# Design review: an antibody Fv against an IS3 family transposase

The target is an IS3 family transposase from Mycoplasmopsis felis.

Target sequence: MTSKLPKYSEIILQAFEETKERYGREKLSVYILQKYKKYINSSSLGRYMNILGLKCKVRQKKKEKN

Starting Fv, with heavy (HC) and light (LC) chains each numbered sequentially: VH: QVQLVQSGAEVKKPGSSVKVSCKASGGSSDNLVISWVRQAPGQGLEYLGYITLEPGWARYNQKFKGRVTITADKSTSTAYMELSSLRSEDTAVYYCARDADGDSSDTGPAYWGQGTMVTVSS VL: DVVMTQSPLSLPVTLGQPASISCRSSQSLQERTLGPALYWFQQRPGQSPRRLIYKASNRDSGVPDRFSGSGSGTDFTLKISRVEAEDVGVYYCMQNREFPGTFGQGTKLEIK

The predicted pose of the binder on its target:
């Protein structure tokens, strides 16, 4: 099972929990860089989050225009 | 083999600046993180800051933030630390160190340069 | 900043005997899934620091198996099962859970 996990999976899981499951790939990438000193570009992080089954908690949407 | 080679010893007057270089070789260039740590004669170790060479983001110990600047040249895998407004208490050996490549949860400095003696004579 | 406190600060040891160095942090170094952000370094006389242990208990490549690390939370220990002459030097613990990383004062190991 571990051979199929993406690189940095432990840090990604930890960081997602630390950010209350609210950070998407772009914010999470900056968070991981700042706290864990690992740079994962947002494209790769998005792919890794999909593999790990991580879904960002939905914020209340703005009302639709028109 | 991972190697970090630092620039040579410096003797400086108070109020001046010093810039120390650190060239990394022999390891992966992905997620290359260079930390700077100093050691005054007969004293312990003190962390100054670090830089991730990609994307070039640096973080500074607030004790030194107004005086320390850490930069990098990704094309040569070289980091630089500049300390300004030097005082006699800045006399120390300045080390660079890099993180290990393998374990992503390992964020501590793993490989160390030979050190650069900076002497500030008052 | 997290304060790291080592004891003893001076450690004379008979060749071939065990040695134990304590490191205590002013706040927990535990990371829920990542293990403790605690590192051990050896500095031999006149040399740069060399990392021995990462994440409290993992030995770096090339470090003899007589060195071991243990501990969690705020209390950590480095042990040398049988001290050899080459082990003379100063040992530092370091935390890297909270920036800036901080070091203990150092423990000077000498052969008596």
């Amino acid at each position: 099972m571990t051979s199929k996990l993406p690189k940095y999976s432990e840090i990604i899981l930890q960081a997602f929990e630390e950010t209350k499951e609210r950070y998407g790939r772009e914010k999470l990438s900056v968070y991981i860089l700042q706290k864990y000193k690992k740079y994962i570009n947002s494209s790769s992080l998005g792919r890794y989050m999909n593999i790990l089954g991580l879904k960002c908690k939905v914020r209340q949407k703005k009302k639709e225009k028109n | 083999q991972v190697q970090l080679v630092q620039s040579g010893a410096e003797v400086k007057k108070p109020g001046s600046s010093v810039k120390v270089s650190c060239k990394a070789s022999g390891g992966s260039s992905d997620n290359l993180v260079i930390s700077w740590v100093r050691q005054a004669p007969g004293q312990g170790l003190e962390y100054l800051g670090y830089i991730t060479l990609e994307p070039g983001w640096a973080r500074y110990n607030q004790k030194f933030k107004g005086r320390v600047t850490i930069t990098a040249d990704k094309s040569t895998s070289t980091a630089y630390m500049e300390l300004s407004s030097l005082r006699s208490e800045d006399t120390a050996v300045y080390y660079c160190a890099r993180d290990a490549d393998g374990d992503s949860s390992d964020t501590g400095p793993a490989y160390w340069g030979q050190g650069t003696m900076v002497t500030v004579s008052s | 900043d997290v304060v790291m406190t080592q004891s003893p600060l001076s450690l004379p040891v008979t060749l071939g005997q065990p040695a134990s160095i304590s490191c205590r942090s002013s706040q927990s170094l535990q990371e829920r899934t990542l293990g403790p952000a605690l590192y051990w370094f050896q500095q031999r006389p006149g040399q740069s620091p060399r990392r021995l242990i990462y994440k409290a208990s993992n030995r770096d490549s090339g470090v003899p198996d007589r060195f071991s690390g243990s501990g969690s939370g705020t209390d950590f220990t480095l042990k040398i099962s049988r001290v050899e002459a080459e082990d003379v030097g100063v040992y530092y613990c370091m935390q890297n859970r909270e920036f800036p990383g901080t070091f203990g004062q150092g423990t000077k190991l000498e052969i008596k």

All structures and binding outcomes here are computed predictions, and none has been measured.

## Round 1: HC N31L

HC N31, in CDR-H1, hydrogen-bonds to target Y8 and the backbone of Y39, and lies against K38 and Y39. With leucine here, the variant comes out behind the starting design in the prediction. It cannot be placed reliably on the target, so its contacts are unknown. The likely cost is the hydrogen bonding, which a leucine side chain cannot supply.

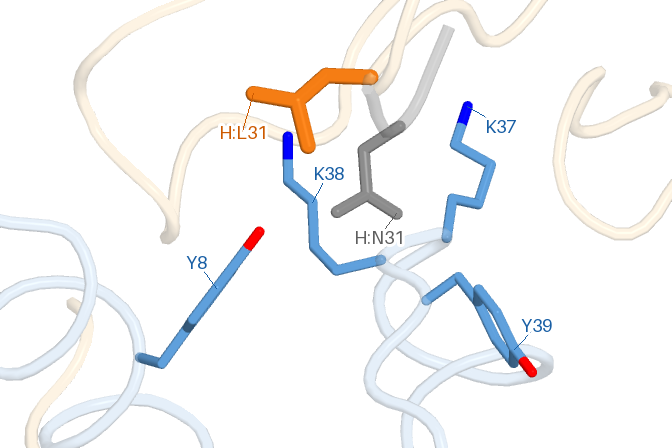
HC N31L, with the old side chain gray, the new one orange, and target Y8, K37, K38 and Y39 blue. Each close-up shows one of several predicted models, with close polar atoms joined by dashes; a bond that most other predictions lack is treated as absent in the text.

## Round 2: HC N31D/Y50R/S104G

Alongside HC N31, this round changes HC Y50, which bonds to the target Q34 backbone and rests against K37, and HC S104, which touches target Y8. Predicted affinity is lower, and no dependable binding geometry emerges. Arginine would put a positive charge near target K37, a plausible penalty, but the three effects cannot be separated.

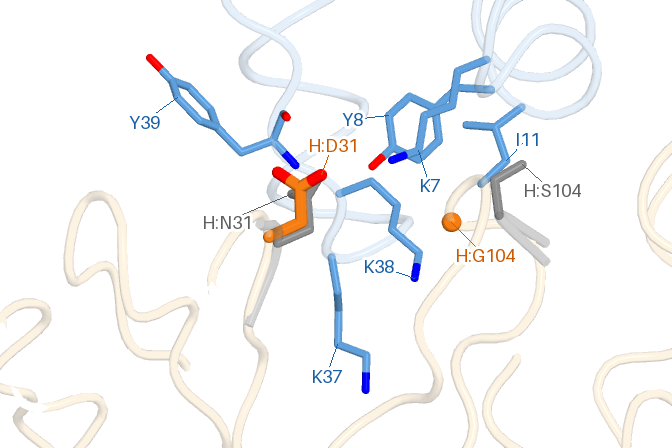
HC N31D and S104G, overlaid on the earlier design's pose, near target K7, Y8, I11, K38 and Y39.

## Round 3: LC L34I

LC L34, in CDR-L1, sits among target E10, I11, Q14 and Y36. The calculation rates isoleucine about the same, so leucine stays. Isoleucine loses Y36 but adds a backbone hydrogen bond to Q14, which LC E31 now also engages. These small changes may offset one another.

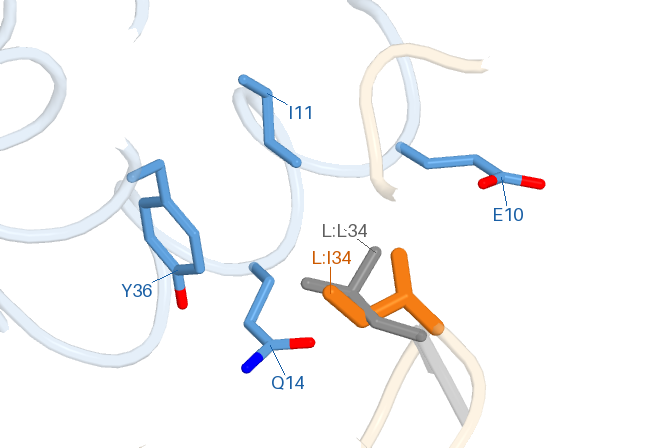
LC L34I among target E10, I11, Q14 and Y36.

## Round 4: HC P55W/D99G/T107E

HC P55 lies against target L33 and Y39. In CDR-H3, HC D99 forms a salt bridge with target K37, while HC T107 touches Y36 and bonds to K37 through its backbone. The combination is strongly disfavored by the calculation and yields no trustworthy placement. Removing the lysine's charge partner could hurt, as could fitting tryptophan into a proline's space, though neither is tested alone.

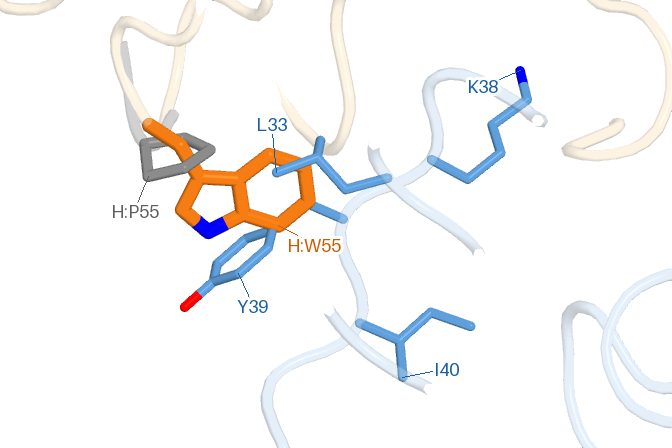
HC P55W, overlaid on the earlier design's pose, with target L33, K38, Y39 and I40.

## Round 5: HC S104G/S105L and LC T33S

HC S104 touches target Y8, HC S105 grazes E10 and I11, and LC T33 hydrogen-bonds to Q14. Predicted affinity is essentially unchanged, leaving the start as the running best. The new leucine settles against target E10, while the glycine and serine make only glancing contact. A gain may be masking losses, or the lost contacts may matter little.

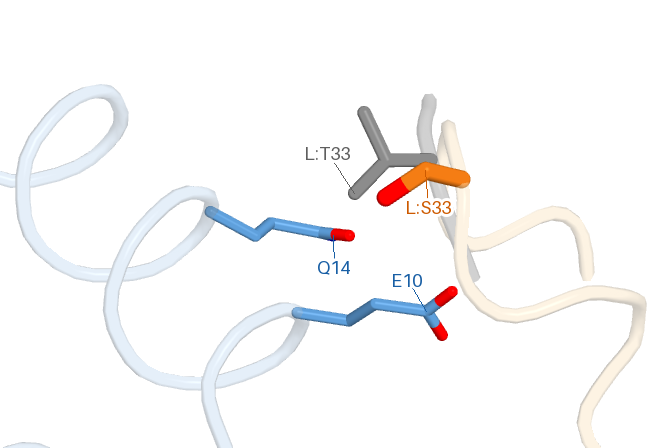
LC T33S beside target E10 and Q14.

## Round 6: HC S104T

HC S104, next to target Y8, receives an extra methyl group. The variant draws level in the prediction and is not kept. Threonine preserves the Y8 contact, suggesting that the methyl fits but adds little. A salt bridge appears between HC D30 and target K7 without evident benefit.

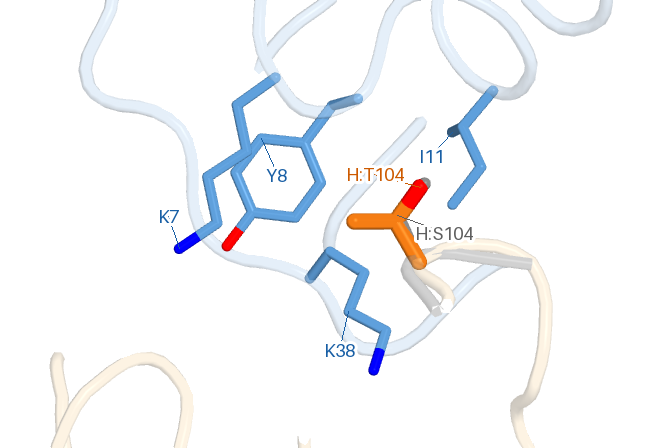
HC S104T with target K7, Y8, I11 and K38.

## Round 7: HC V33I

HC V33, in CDR-H1, rests against target K37. The isoleucine variant is a poorer predicted binder and is dropped. Its position on the target is uncertain, so contacts cannot explain the result. One possibility is that the space beside the lysine is too tight for another carbon.

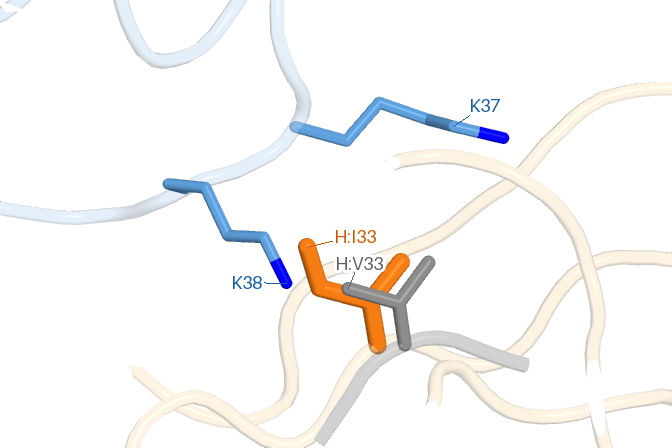
HC V33I near target K37 and K38.

## Round 8: HC W57Y

HC W57, in CDR-H2, covers target L33 and Q34. Tyrosine comes out ahead in the prediction, and this variant becomes the running best. The smaller ring touches the same residues, while HC Y50 loses its hydrogen bond to the Q34 backbone. These contacts do not explain the gain, although a single ring may fit this helical surface more easily.

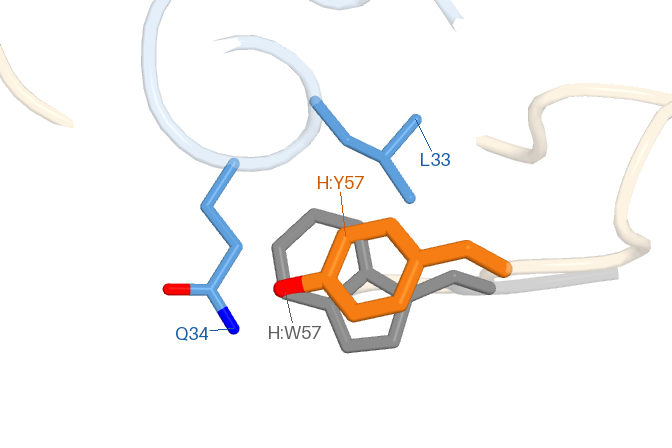
HC W57Y against target L33 and Q34.

## Round 9: LC T33Y

In the running best, LC T33 makes just a hydrogen bond to target Q14. With tyrosine, the design is expected to be a much stronger binder, and the substitution is carried forward.

The ring lies along target E10, L13, Q14 and E17, while its backbone bonds to Q14. Residues three or four apart share a helix face, so one large side chain can cover successive turns, which probably accounts for much of the gain. Elsewhere, HC Y50 regains its bond to target Q34, HC S104 bonds to E10, and LC E31 meets Q14.

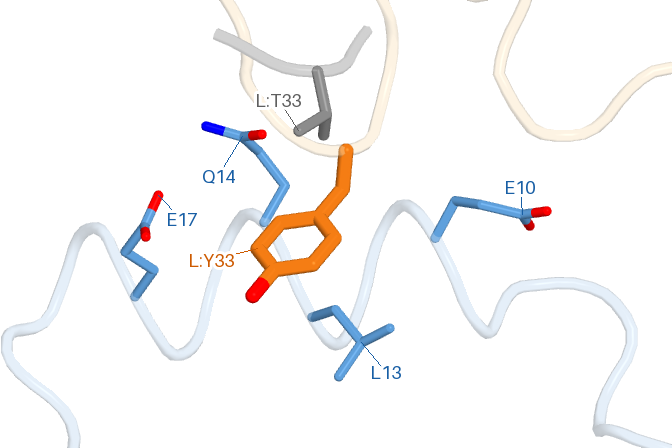
LC T33Y with target E10, L13, Q14 and E17.

## Round 10: HC T52V

HC T52 contacts target L33 and K37, and valine replaces its hydroxyl with a methyl. The calculation has no clear preference, so the running best stands. Valine has nearly the same shape and keeps both contacts, implying that the hydroxyl contributes little.

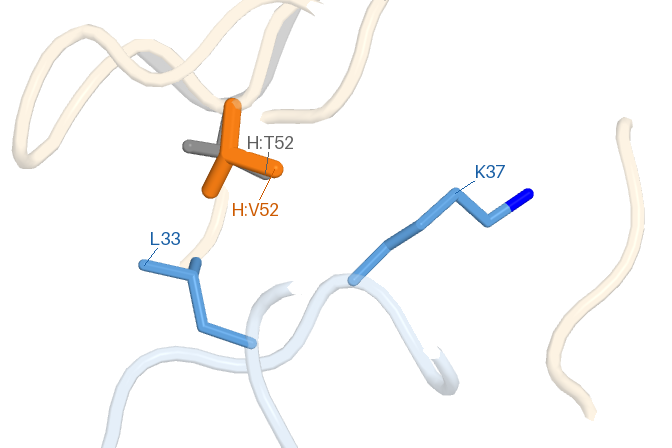
HC T52V beside target L33 and K37.

## Round 11: HC T52V/L53F and LC G101E

HC T52 touches target L33 and K37, whereas HC L53 and LC G101, in CDR-L3, have no consistent target contact. The combination is favored by the calculation, and all three substitutions enter the running best.

HC V52 keeps the old contacts and HC F53 makes no lasting ones, but LC E101 forms a salt bridge with target K37. That lysine gives up its links to HC D99 and the HC T107 backbone, and LC R97 gains a hydrogen bond to target Y36. Since valine alone is neutral, a better-placed acid for K37 is the likeliest explanation, though an indirect effect of phenylalanine remains possible.

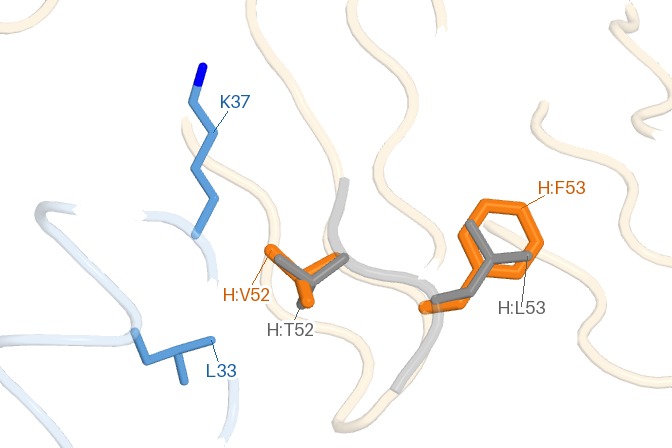
HC T52V/L53F with target L33 and K37.

## Round 12: LC R32N

LC R32 forms a salt bridge with target E17 and a backbone hydrogen bond to Q14. Asparagine leaves predicted affinity about where it was and is not adopted. It retains the backbone bond and both touches and hydrogen-bonds to E17, so a neutral polar partner seems able to replace the charge pair.

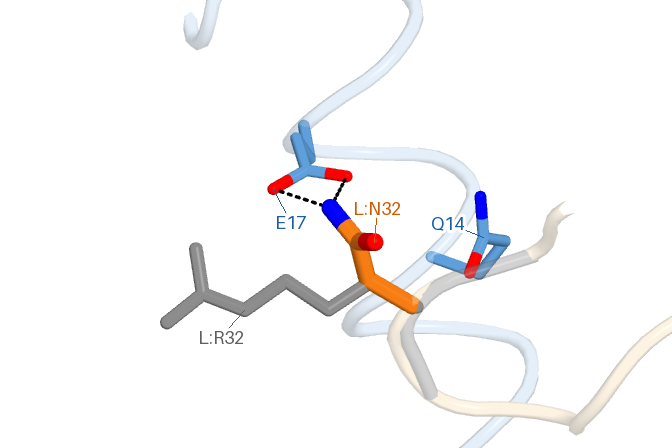
LC R32N near target Q14 and E17.

## Round 13: HC Y57F

HC Y57 lies over target L33 and Q34, and phenylalanine removes only its hydroxyl. The two are comparable predicted binders, so tyrosine remains. Both contacts persist, which suggests that the ring does the work here.

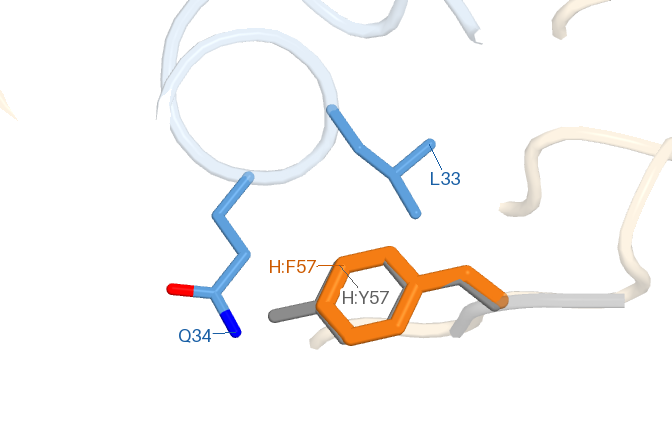
HC Y57F against target L33 and Q34.

## Round 14: HC T107L

HC T107 now touches target I11. Leucine is neither favored nor disfavored by the calculation, and threonine stays. The longer side chain reaches target Y36 as well as I11, but HC N31 loses contact with K38, perhaps cancelling the added nonpolar coverage.

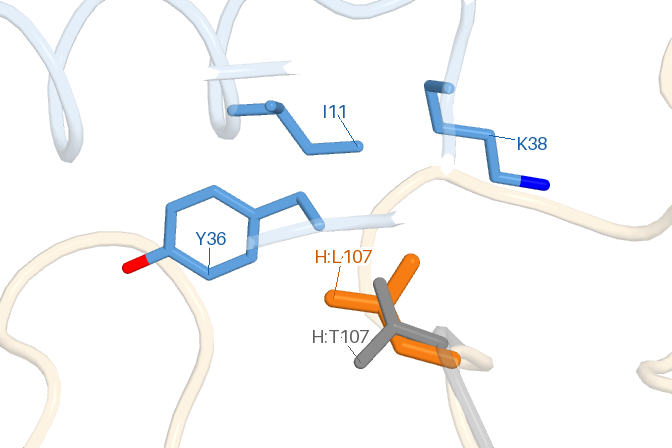
HC T107L with target I11, Y36 and K38.

## Round 15: LC E31I

LC E31 rests on target Q14, close to the like charge of E18. The isoleucine variant ties with the running best in the prediction and is set aside. It keeps the Q14 contact without the charge, but HC T107 leaves target I11 and LC R97 loses hydrogen bonds to K35 and Y36. Those losses may balance any relief from repulsion.

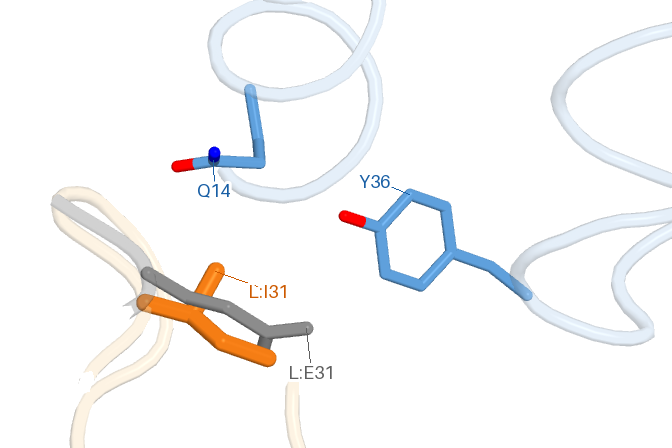
LC E31I near target Q14 and Y36.

## Round 16: HC P55I and LC E31Y/Y33V

HC P55 touches target L33 and Y39, LC E31 meets Q14, and LC Y33 spans E10, L13, Q14 and E17. This variant is expected to be a weaker binder and is not carried forward.

HC I55 keeps the proline's contacts and LC Y31 adds target K35 and Y36, but LC V33 falls short of E17. Among other shifts, HC D99 pairs with target K38, while HC S104 loses its bond to E10 and LC R97 its salt bridge with E18. Losing the ring at LC 33 is a reasonable suspect given round 9, but it is not isolated here.

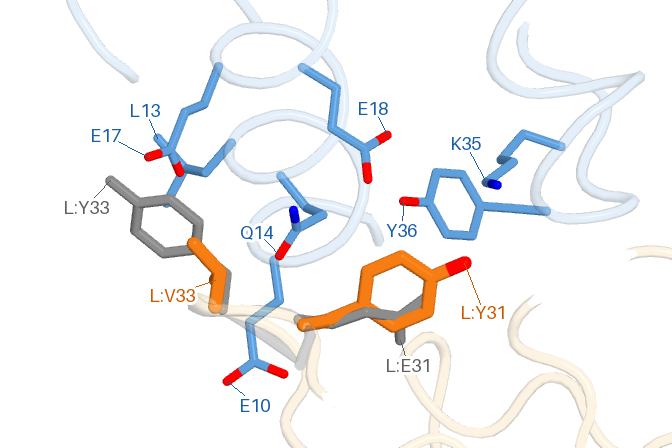
LC E31Y/Y33V with target E10, L13, Q14, E17, E18, K35 and Y36.

## Round 17: HC E54D

HC E54 leans against target Y39, and aspartate shortens it by one carbon. Predicted affinity holds steady, so glutamate is retained. Aspartate only brushes Y39, suggesting that this contact carries little weight.

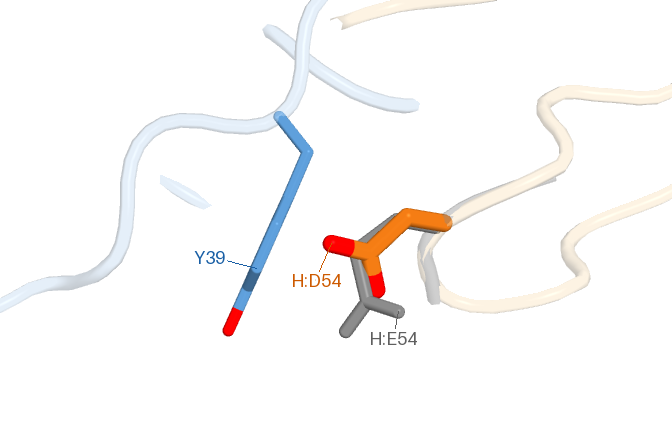
HC E54D beside target Y39.

## The best design and what the target wants

The best design comes from round 11 and carries HC T52V/L53F/W57Y and LC T33Y/G101E. It is a far better predicted binder than the start, with a confidently modelled interface.

Final sequence: VH: QVQLVQSGAEVKKPGSSVKVSCKASGGSSDNLVISWVRQAPGQGLEYLGYIVFEPGYARYNQKFKGRVTITADKSTSTAYMELSSLRSEDTAVYYCARDADGDSSDTGPAYWGQGTMVTVSS VL: DVVMTQSPLSLPVTLGQPASISCRSSQSLQERYLGPALYWFQQRPGQSPRRLIYKASNRDSGVPDRFSGSGSGTDFTLKISRVEAEDVGVYYCMQNREFPETFGQGTKLEIK

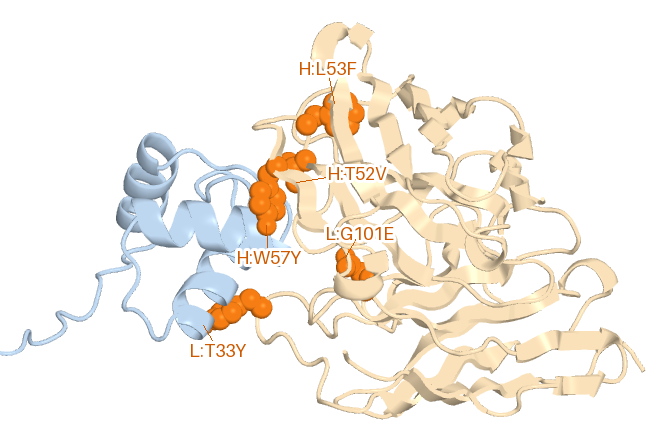
The whole final complex, with the target pale blue, the binder pale orange and side chains that differ from the start as orange spheres.

The predictions most clearly favor tyrosine at LC 33, covering the target helix from E10 to E17. Beside it, LC 34 accepts leucine or isoleucine, and LC 32 accepts arginine or asparagine opposite target E17. Over target L33 and Q34, they favor a single aromatic ring at HC 57, tyrosine or phenylalanine, rather than tryptophan.

Target K37 appears to want close packing and an acidic partner. HC V33, Y50 and V52 supply the packing and LC E101 the charge, although the evidence for that glutamate comes from a combined substitution. The predictions also favor keeping HC N31, which hydrogen-bonds to target Y8 and the Y39 backbone.

On the same evidence, avoid leucine at HC 31 and isoleucine at HC 33. Combined substitutions argue more tentatively against arginine at HC 50, tryptophan at HC 55, and leaving target K37 without its salt bridge. HC 54, HC 104, HC 107 and LC 31 tolerate the single substitutions tried, with no predicted gain even where new contacts form.